Student: The target is a putative NAD(P)H nitroreductase from Pseudomonadota, possibly just one domain of it.

Target sequence: MPTSPALEALDQRRSVPSKQLGEPGPDEATLLRMLQSAVRVPDHGKLVPFRFLRIAGDARHALGEFLAARTLQRDPQAPPAAVEKDRLRFSHAPVVVAVVARIQAGHKVPEQEQLLTAGCACFALLQAAQALGFGAQWLTAWMAYDPEVVRLLGLGPDERIVGFIHIGTAKTDAPERDRPDPRSLLSDWAP

Starting binder: MTHKELRQLFVELGMVASGLPDEIATEFFKEAREIHAEAMRTGDLEKGARLFREAIARAKEAAS

In silico complex, binder last:
């Protein structure tokens, strides 16, 4: 079977670890171009249950310093290496996009579907970044769920981080990972 | 005033604010982000530092 460029793009998408991302990052026009594609996701009710925060420049390092302080606050026994790891998480990639779900509780569209739409935007952003020649990685870790980090980032009470999309120029080829065999995941439903 | 020193003031404000009631802390977190963003936009780190120190003083007073 001949392949299509679209299917090849899906087959070849690989995450570049954030530590392997460097300059240059996407400029504002390039990032907006990625986002223009990333918002084309299934959206029941056309709610647009997501928004984006760009974390770039010195803001990455300011966030990292807050994370380091927060790590010690959460665990006063945290080893210095763990504190330093958290300090640097947002400092490797030149641009980080936080994908924020905006949930309308009680809407006819269930909250789970709203959250899944925001997850689609995360994946679509990974695809768009790679299509424009950038490396990217979708990460979360404890800071995506930490009340103080969430508040620092300016999220409201009905908002949550779905992911941090780290974007930059890949320093090395992205590693290939074993993929599950879909035959082991597919079954016929039978009454 | 260096970027590192300004970030230290940013963190100090955030840490003091994290001990305050949610609505009050939210306003200090917003102020912290605004001070930092303006300092980056203008390059005026000294003004940023002054504004951070003033905000930290207000946050500490609110905590007492």
């Amino acid at each position: 079977m001949p392949t299509s460029p679209a299917l090849e793009a899906l087959d070849q998408r690989r995450s570049v670890p954030s530590k392997q991302l460097g300059e240059p990052g996407p400029d504002e026009a390039t990032l907006l171009r990625m986002l223009q594609s990333a918002v084309r996701v299934p959206d029941h009710g056309k709610l647009v249950p997501f928004r984006f925060l760009r974390i770039a420049g010195d803001a990455r390092h300011a966030l990292g310093e807050f994370l380091a302080a927060r790590t010690l606050q959460r665990d006063p026994q945290a080893p210095p290496a763990a504190v330093e790891k958290d300090r640097l998480r947002f400092s490797h990639a030149p641009v980080v996009v936080a994908v924020v779900a905006r949930i309308q509780a009680g809407h006819k569209v269930p909250e789970q579907e709203q959250l899944l739409t925001a997850g689609c935007a995360c994946f679509a952003l990974l695809q768009a970044a790679q299509a424009l020649g950038f490396g990217a990685q979708w990460l979360t870790a404890w800071m995506a769920y930490d009340p103080e980090v969430v508040r620092l980032l300016g999220l409201g009470p009905d908002e949550r981080i779905v992911g941090f999309i780290h974007i930059g120029t890949a320093k090395t080829d992205a590693p290939e990972r074993d993929r599950p065999d879909p035959r082991s995941l597919l079954s016929d439903w039978a009454p | 005033m260096t970027h590192k020193e300004l970030r230290q003031l940013f963190v100090e404000l955030g840490m003091v604010a994290s001990g305050l009631p949610d609505e009050i802390a939210t306003e200090f977190f917003k102020e912290a982000r605004e001070i930092h963003a303006e300092a980056m936009r203008t390059g005026d780190l000294e003004k940023g530092a002054r504004l951070f120190r003033e905000a930290i003083a207000r946050a500490k007073e609110a905590a007492s």

Every structure and every verdict on binding here comes from computation, with nothing measured.

What does A25G do, in the binder's second helix?

Tutor: It ranks higher and becomes the incumbent. Like alanine, glycine only grazes the target's Arg151. Elsewhere, binder Asp22 gains a backbone hydrogen bond to Arg151, and binder Arg33 settles against target Leu153. Losing the methyl group may let the helix sit more snugly.

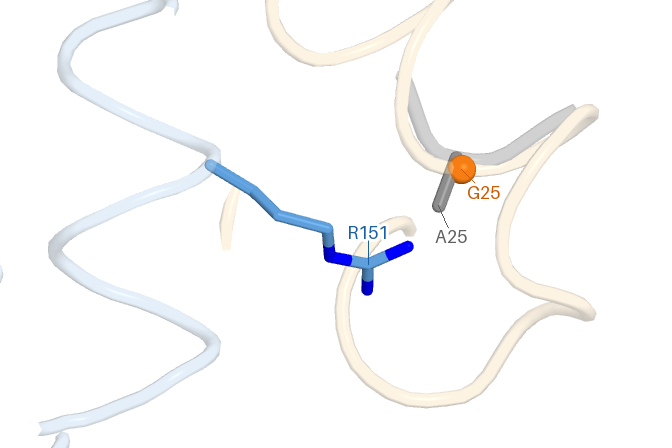
A25G near Arg151, with the old side chain in gray, the new in orange and target residues in blue. Throughout, dashed lines are the polar contacts of just the one model drawn; only those that persist from model to model count as bonds in the text.

Student: With Gly25 carried forward, what about R33Y, further along that helix?

Tutor: That is predicted to be very harmful. Arg33 hydrogen-bonds to the target backbone at Arg151 and Leu152 and rests on Leu153, whereas tyrosine keeps no stable contact. A stiff ring probably cannot reach backbone oxygens as arginine's flexible chain does.

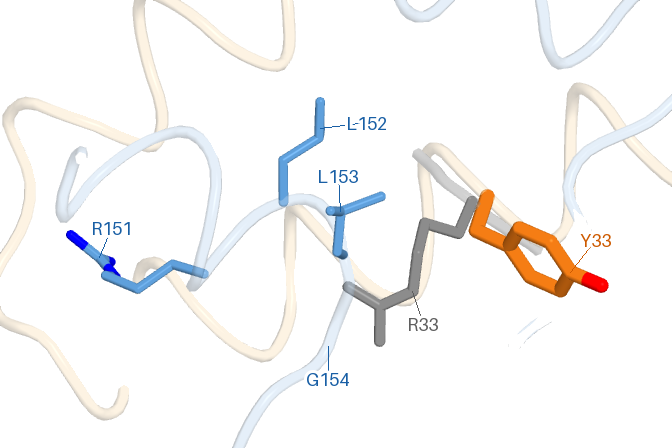
R33Y beside target residues Arg151 to Gly154.

Student: And R7H, in the first helix?

Tutor: It ranks lower. Both side chains lie against the target's Asp58, His61, Ala62 and Glu65, but arginine's salt bridge to Asp58 becomes a hydrogen bond, and binder Met15 leaves target Gln73. A mostly neutral histidine likely suits this acidic patch less well.

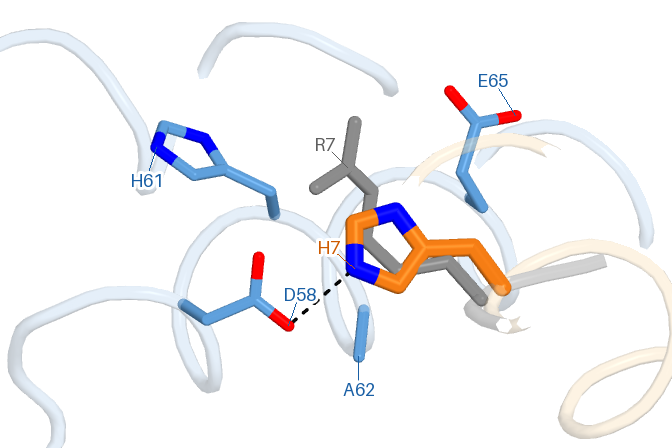
R7H with the target's Asp58, His61, Ala62 and Glu65.

Student: How does R7Y fare?

Tutor: It ranks far lower. The variant has no reliable predicted placement, so I cannot describe new contacts. Tyrosine lacks the charge for the Asp58 salt bridge, and its bulk may also fit poorly.

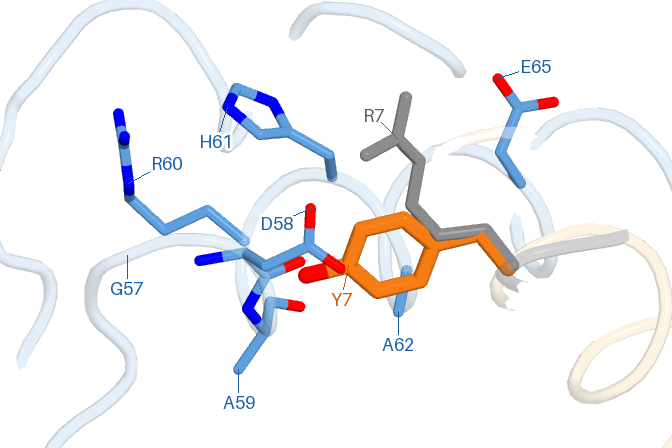
R7Y laid onto the incumbent's pose, near target Asp58, His61, Ala62 and Glu65.

Student: What happens with A17L, also in the first helix?

Tutor: The prediction is that it is very harmful. Ala17 only brushes target Arg151. In the variant, Leu17 and binder Leu20 make backbone hydrogen bonds to Arg151, and binder Ser18 bonds to target Gln73. However, the binder loses Met15's contact with Gln73, Phe29's with target Phe66, and Asp22's backbone bond. The larger side chain seems to rearrange the interface at a net cost.

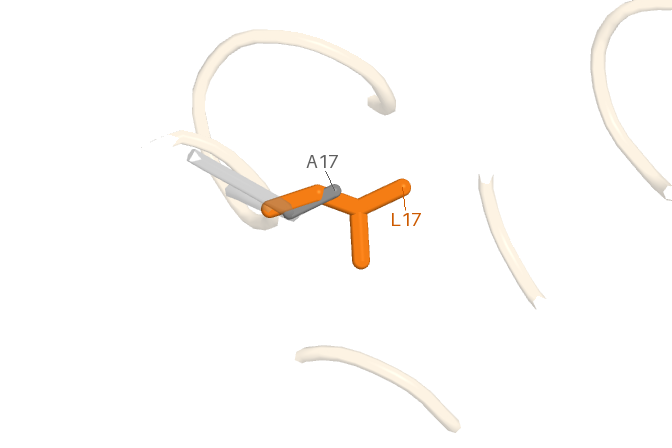
A17L, with no target residue near enough to draw.

Student: What about D22E, in the second helix?

Tutor: It is predicted to be harmless, with no gain, so Asp22 stays. Glutamate keeps the backbone hydrogen bond to target Arg151 but loses the salt bridge, which suggests that this charge pair is dispensable.

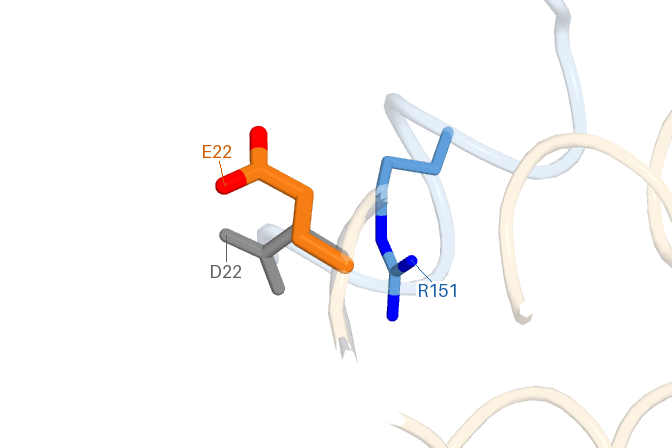
D22E next to target Arg151.

Student: And S18K, in the first helix?

Tutor: That ranks much lower. Serine rests on target Glu148. Lysine touches Glu148 and Gln73 but brings its positive charge close to target Arg70, so repulsion may contribute. Binder Met15 also gains contact with Arg70, while Arg33 loses its bond to the Arg151 backbone.

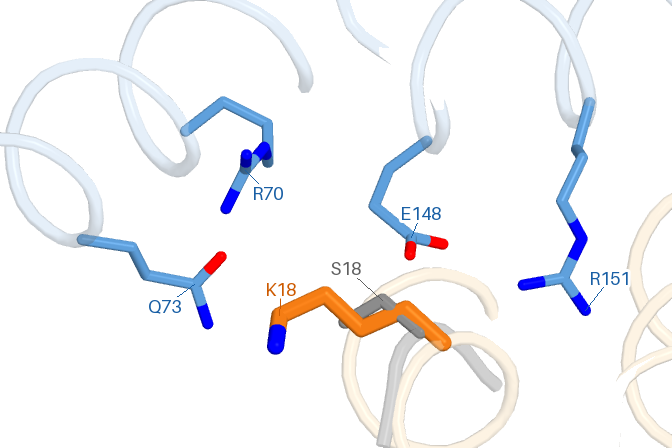
S18K among the target's Arg70, Gln73, Glu148 and Arg151.

Student: Back at position 7, what does R7T do?

Tutor: It is predicted to be strongly harmful. Threonine reaches only target Ala62 and Glu65, giving up His61 and the Asp58 salt bridge. Binder His3 also loses Asp58, and binder His36 loses both its hydrogen bond to Asp58 and its contact with target Ala59. Together, the replacements here suggest that arginine's reach and charge anchor this region.

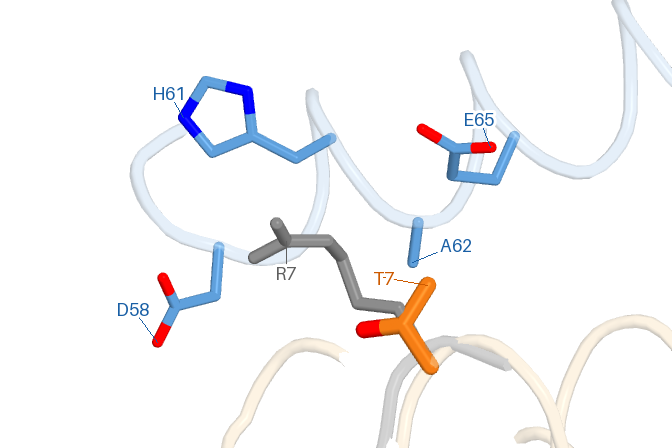
R7T facing target Asp58, His61, Ala62 and Glu65.

Student: How about H3K, near the binder's N-terminus?

Tutor: The ranking is about level, and His3 stays. Lysine leans on target Asp58 as histidine does, without forming a salt bridge. Placing a positive charge near an acid evidently does not ensure a gain.

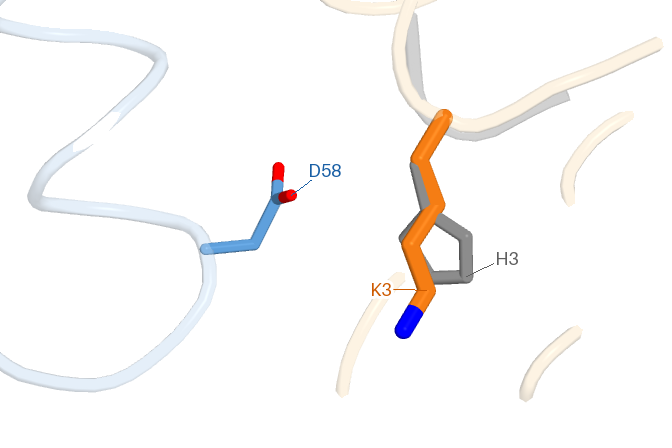
H3K beside target Asp58.

Student: What comes of S18N?

Tutor: It ranks far below the incumbent. Asparagine lies against target Glu148 just as serine does, so the contacts do not explain the drop.

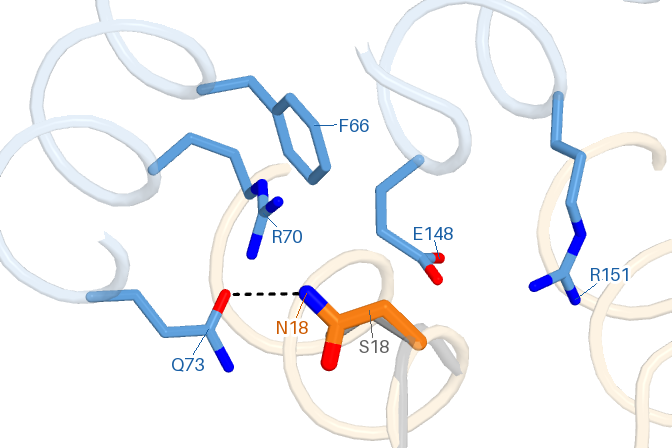
S18N with the target's Phe66, Arg70, Gln73, Glu148 and Arg151.

Student: And R33K?

Tutor: This replacement is predicted to be very harmful, although it keeps the charge. Lysine bonds to the target's Leu152 backbone and touches that residue, but loses the Arg151 bond and the Leu153 contact. Since tyrosine also ranks far lower, the site probably favors arginine's broad, flat tip with its several hydrogen-bond donors.

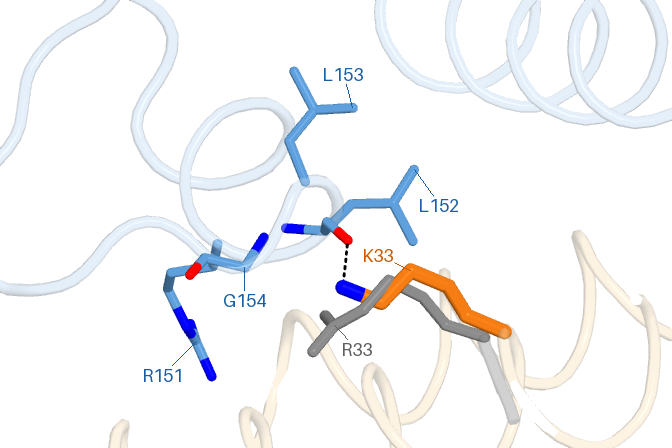
R33K alongside target residues Arg151 to Gly154.

Student: What does F29W do, one helical turn earlier?

Tutor: It ranks much lower. Both rings press against the target's Phe66, Arg151 and Leu152, but binder Asp22 loses its backbone bond to Arg151. The larger ring may push the helix out of position, though the contacts barely account for so large a drop.

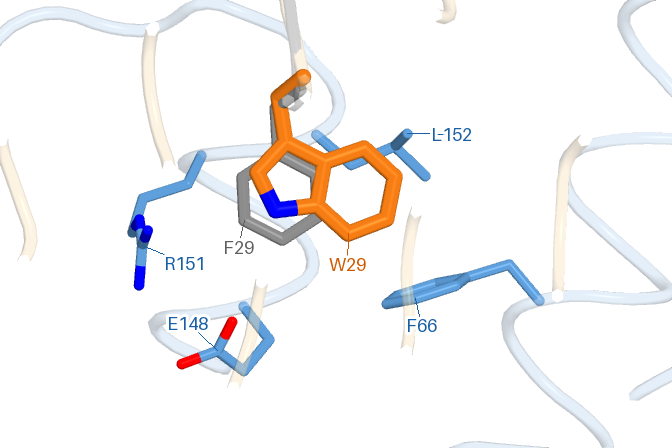
F29W against target Phe66, Glu148, Arg151 and Leu152.

Student: And F10H, in the first helix?

Tutor: It is predicted to be severely harmful. Phe10 covers target Ala62 and Leu152, while the histidine variant cannot be placed with confidence. A smaller, polar ring is presumably a poor partner for those nonpolar side chains.

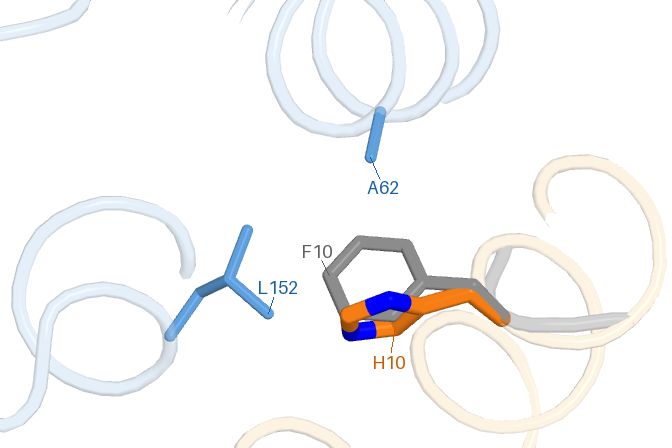
F10H superimposed on the incumbent's pose, with target Ala62 and Leu152.

Student: How does S18V fare?

Tutor: It ranks higher and takes over as the incumbent. Valine keeps serine's contact with target Glu148 and adds Phe66. On the binder, Met15 now touches Arg70, Asp22 rests against Arg151, and Thr26 hydrogen-bonds to Arg151, although Arg33 loses its bond to that residue's backbone. A compact nonpolar group seems to suit the edge of Phe66 better than serine, asparagine or lysine. The lysine variant loses the same Arg33 bond, so that loss alone is unlikely to explain its drop.

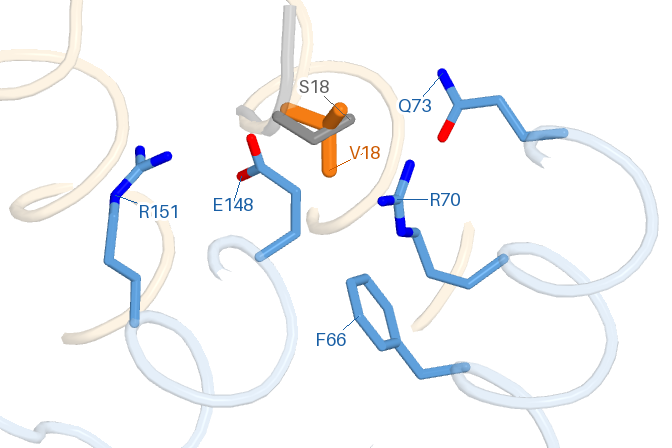
S18V amid the target's Phe66, Arg70, Gln73, Glu148 and Arg151.

Student: With Gly25 and Val18 in place, what about T26N, in the second helix?

Tutor: It is predicted to be harmless but no better, so Thr26 remains. Both residues hydrogen-bond to target Arg151, and either small polar side chain appears adequate.

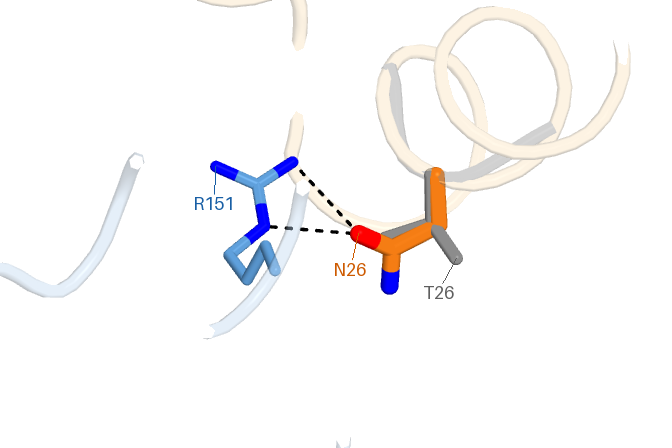
T26N next to target Arg151.

Student: And E54R, in the third helix?

Tutor: The variant ranks about the same and is not kept. Neither side chain has a lasting contact with the target, which probably explains why reversing the charge matters so little.

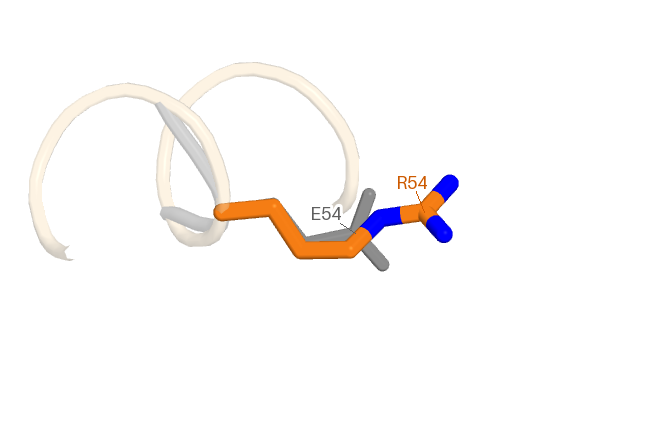
E54R, with no target residue within drawing range.

Student: What does H3P do?

Tutor: It too is predicted to be harmless, and the incumbent stands. Histidine rests on target Asp58, while proline hardly reaches it, so that contact seems to add little. Proline is also generally easiest to accommodate at the start of a helix, as here.

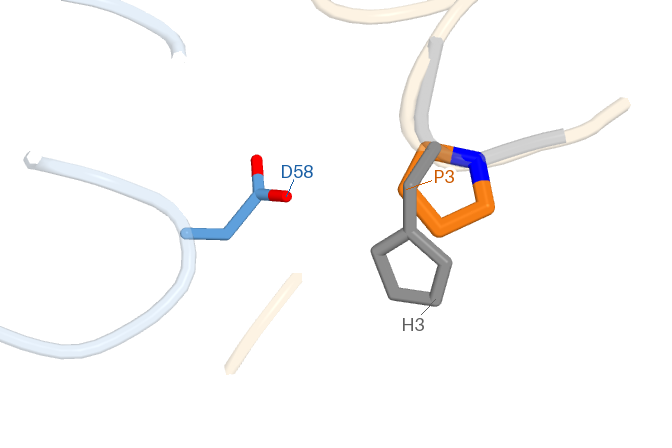
H3P near target Asp58.

Student: And A49G, in the third helix?

Tutor: The ranking is essentially unchanged, so Ala49 stays. Neither residue makes steady contact with the target. Glycine can destabilize helices, but no cost shows in this prediction.

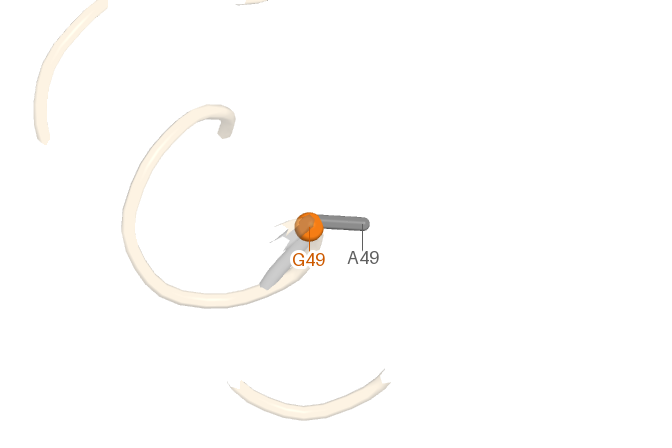
A49G, with no target residue close enough to show.

Student: Which design is best overall?

Tutor: The one combining A25G and S18V. It ranks far higher than the starting binder, and its interface is predicted with confidence.

Final binder: MTHKELRQLFVELGMVAVGLPDEIGTEFFKEAREIHAEAMRTGDLEKGARLFREAIARAKEAAS

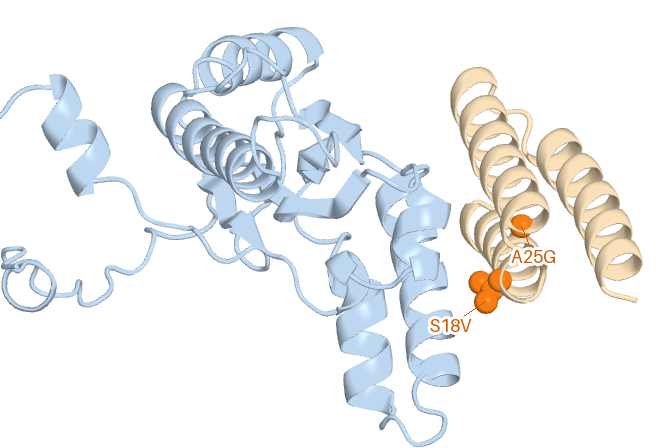
The final complex, with the target in pale blue, the binder in pale orange and the changed side chains as orange spheres.

Student: What does this target want from a binder?

Tutor: The predictions favor a nonpolar center flanked by arginines, presented by the binder's first two helices. In the center, Phe10 covers the target's Ala62 and Leu152, Phe29 meets Phe66, Arg151 and Leu152, and compact Val18 adjoins Phe66. On the flanks, Arg7 pairs with target Asp58, and Arg33 bonds to the Leu152 backbone. Binder Val11, Met15, His36 and Met40 also make contact, but no replacement tests them.

The predictions also favor staying small at binder positions 17 and 25, with alanine and glycine respectively. They count against replacing either arginine, even with lysine at 33, and against a polar ring at 10, a larger ring at 29, or lysine or asparagine at 18. Positions 3, 22, 26, 49 and 54 tolerate the replacements tried, with no predicted gain.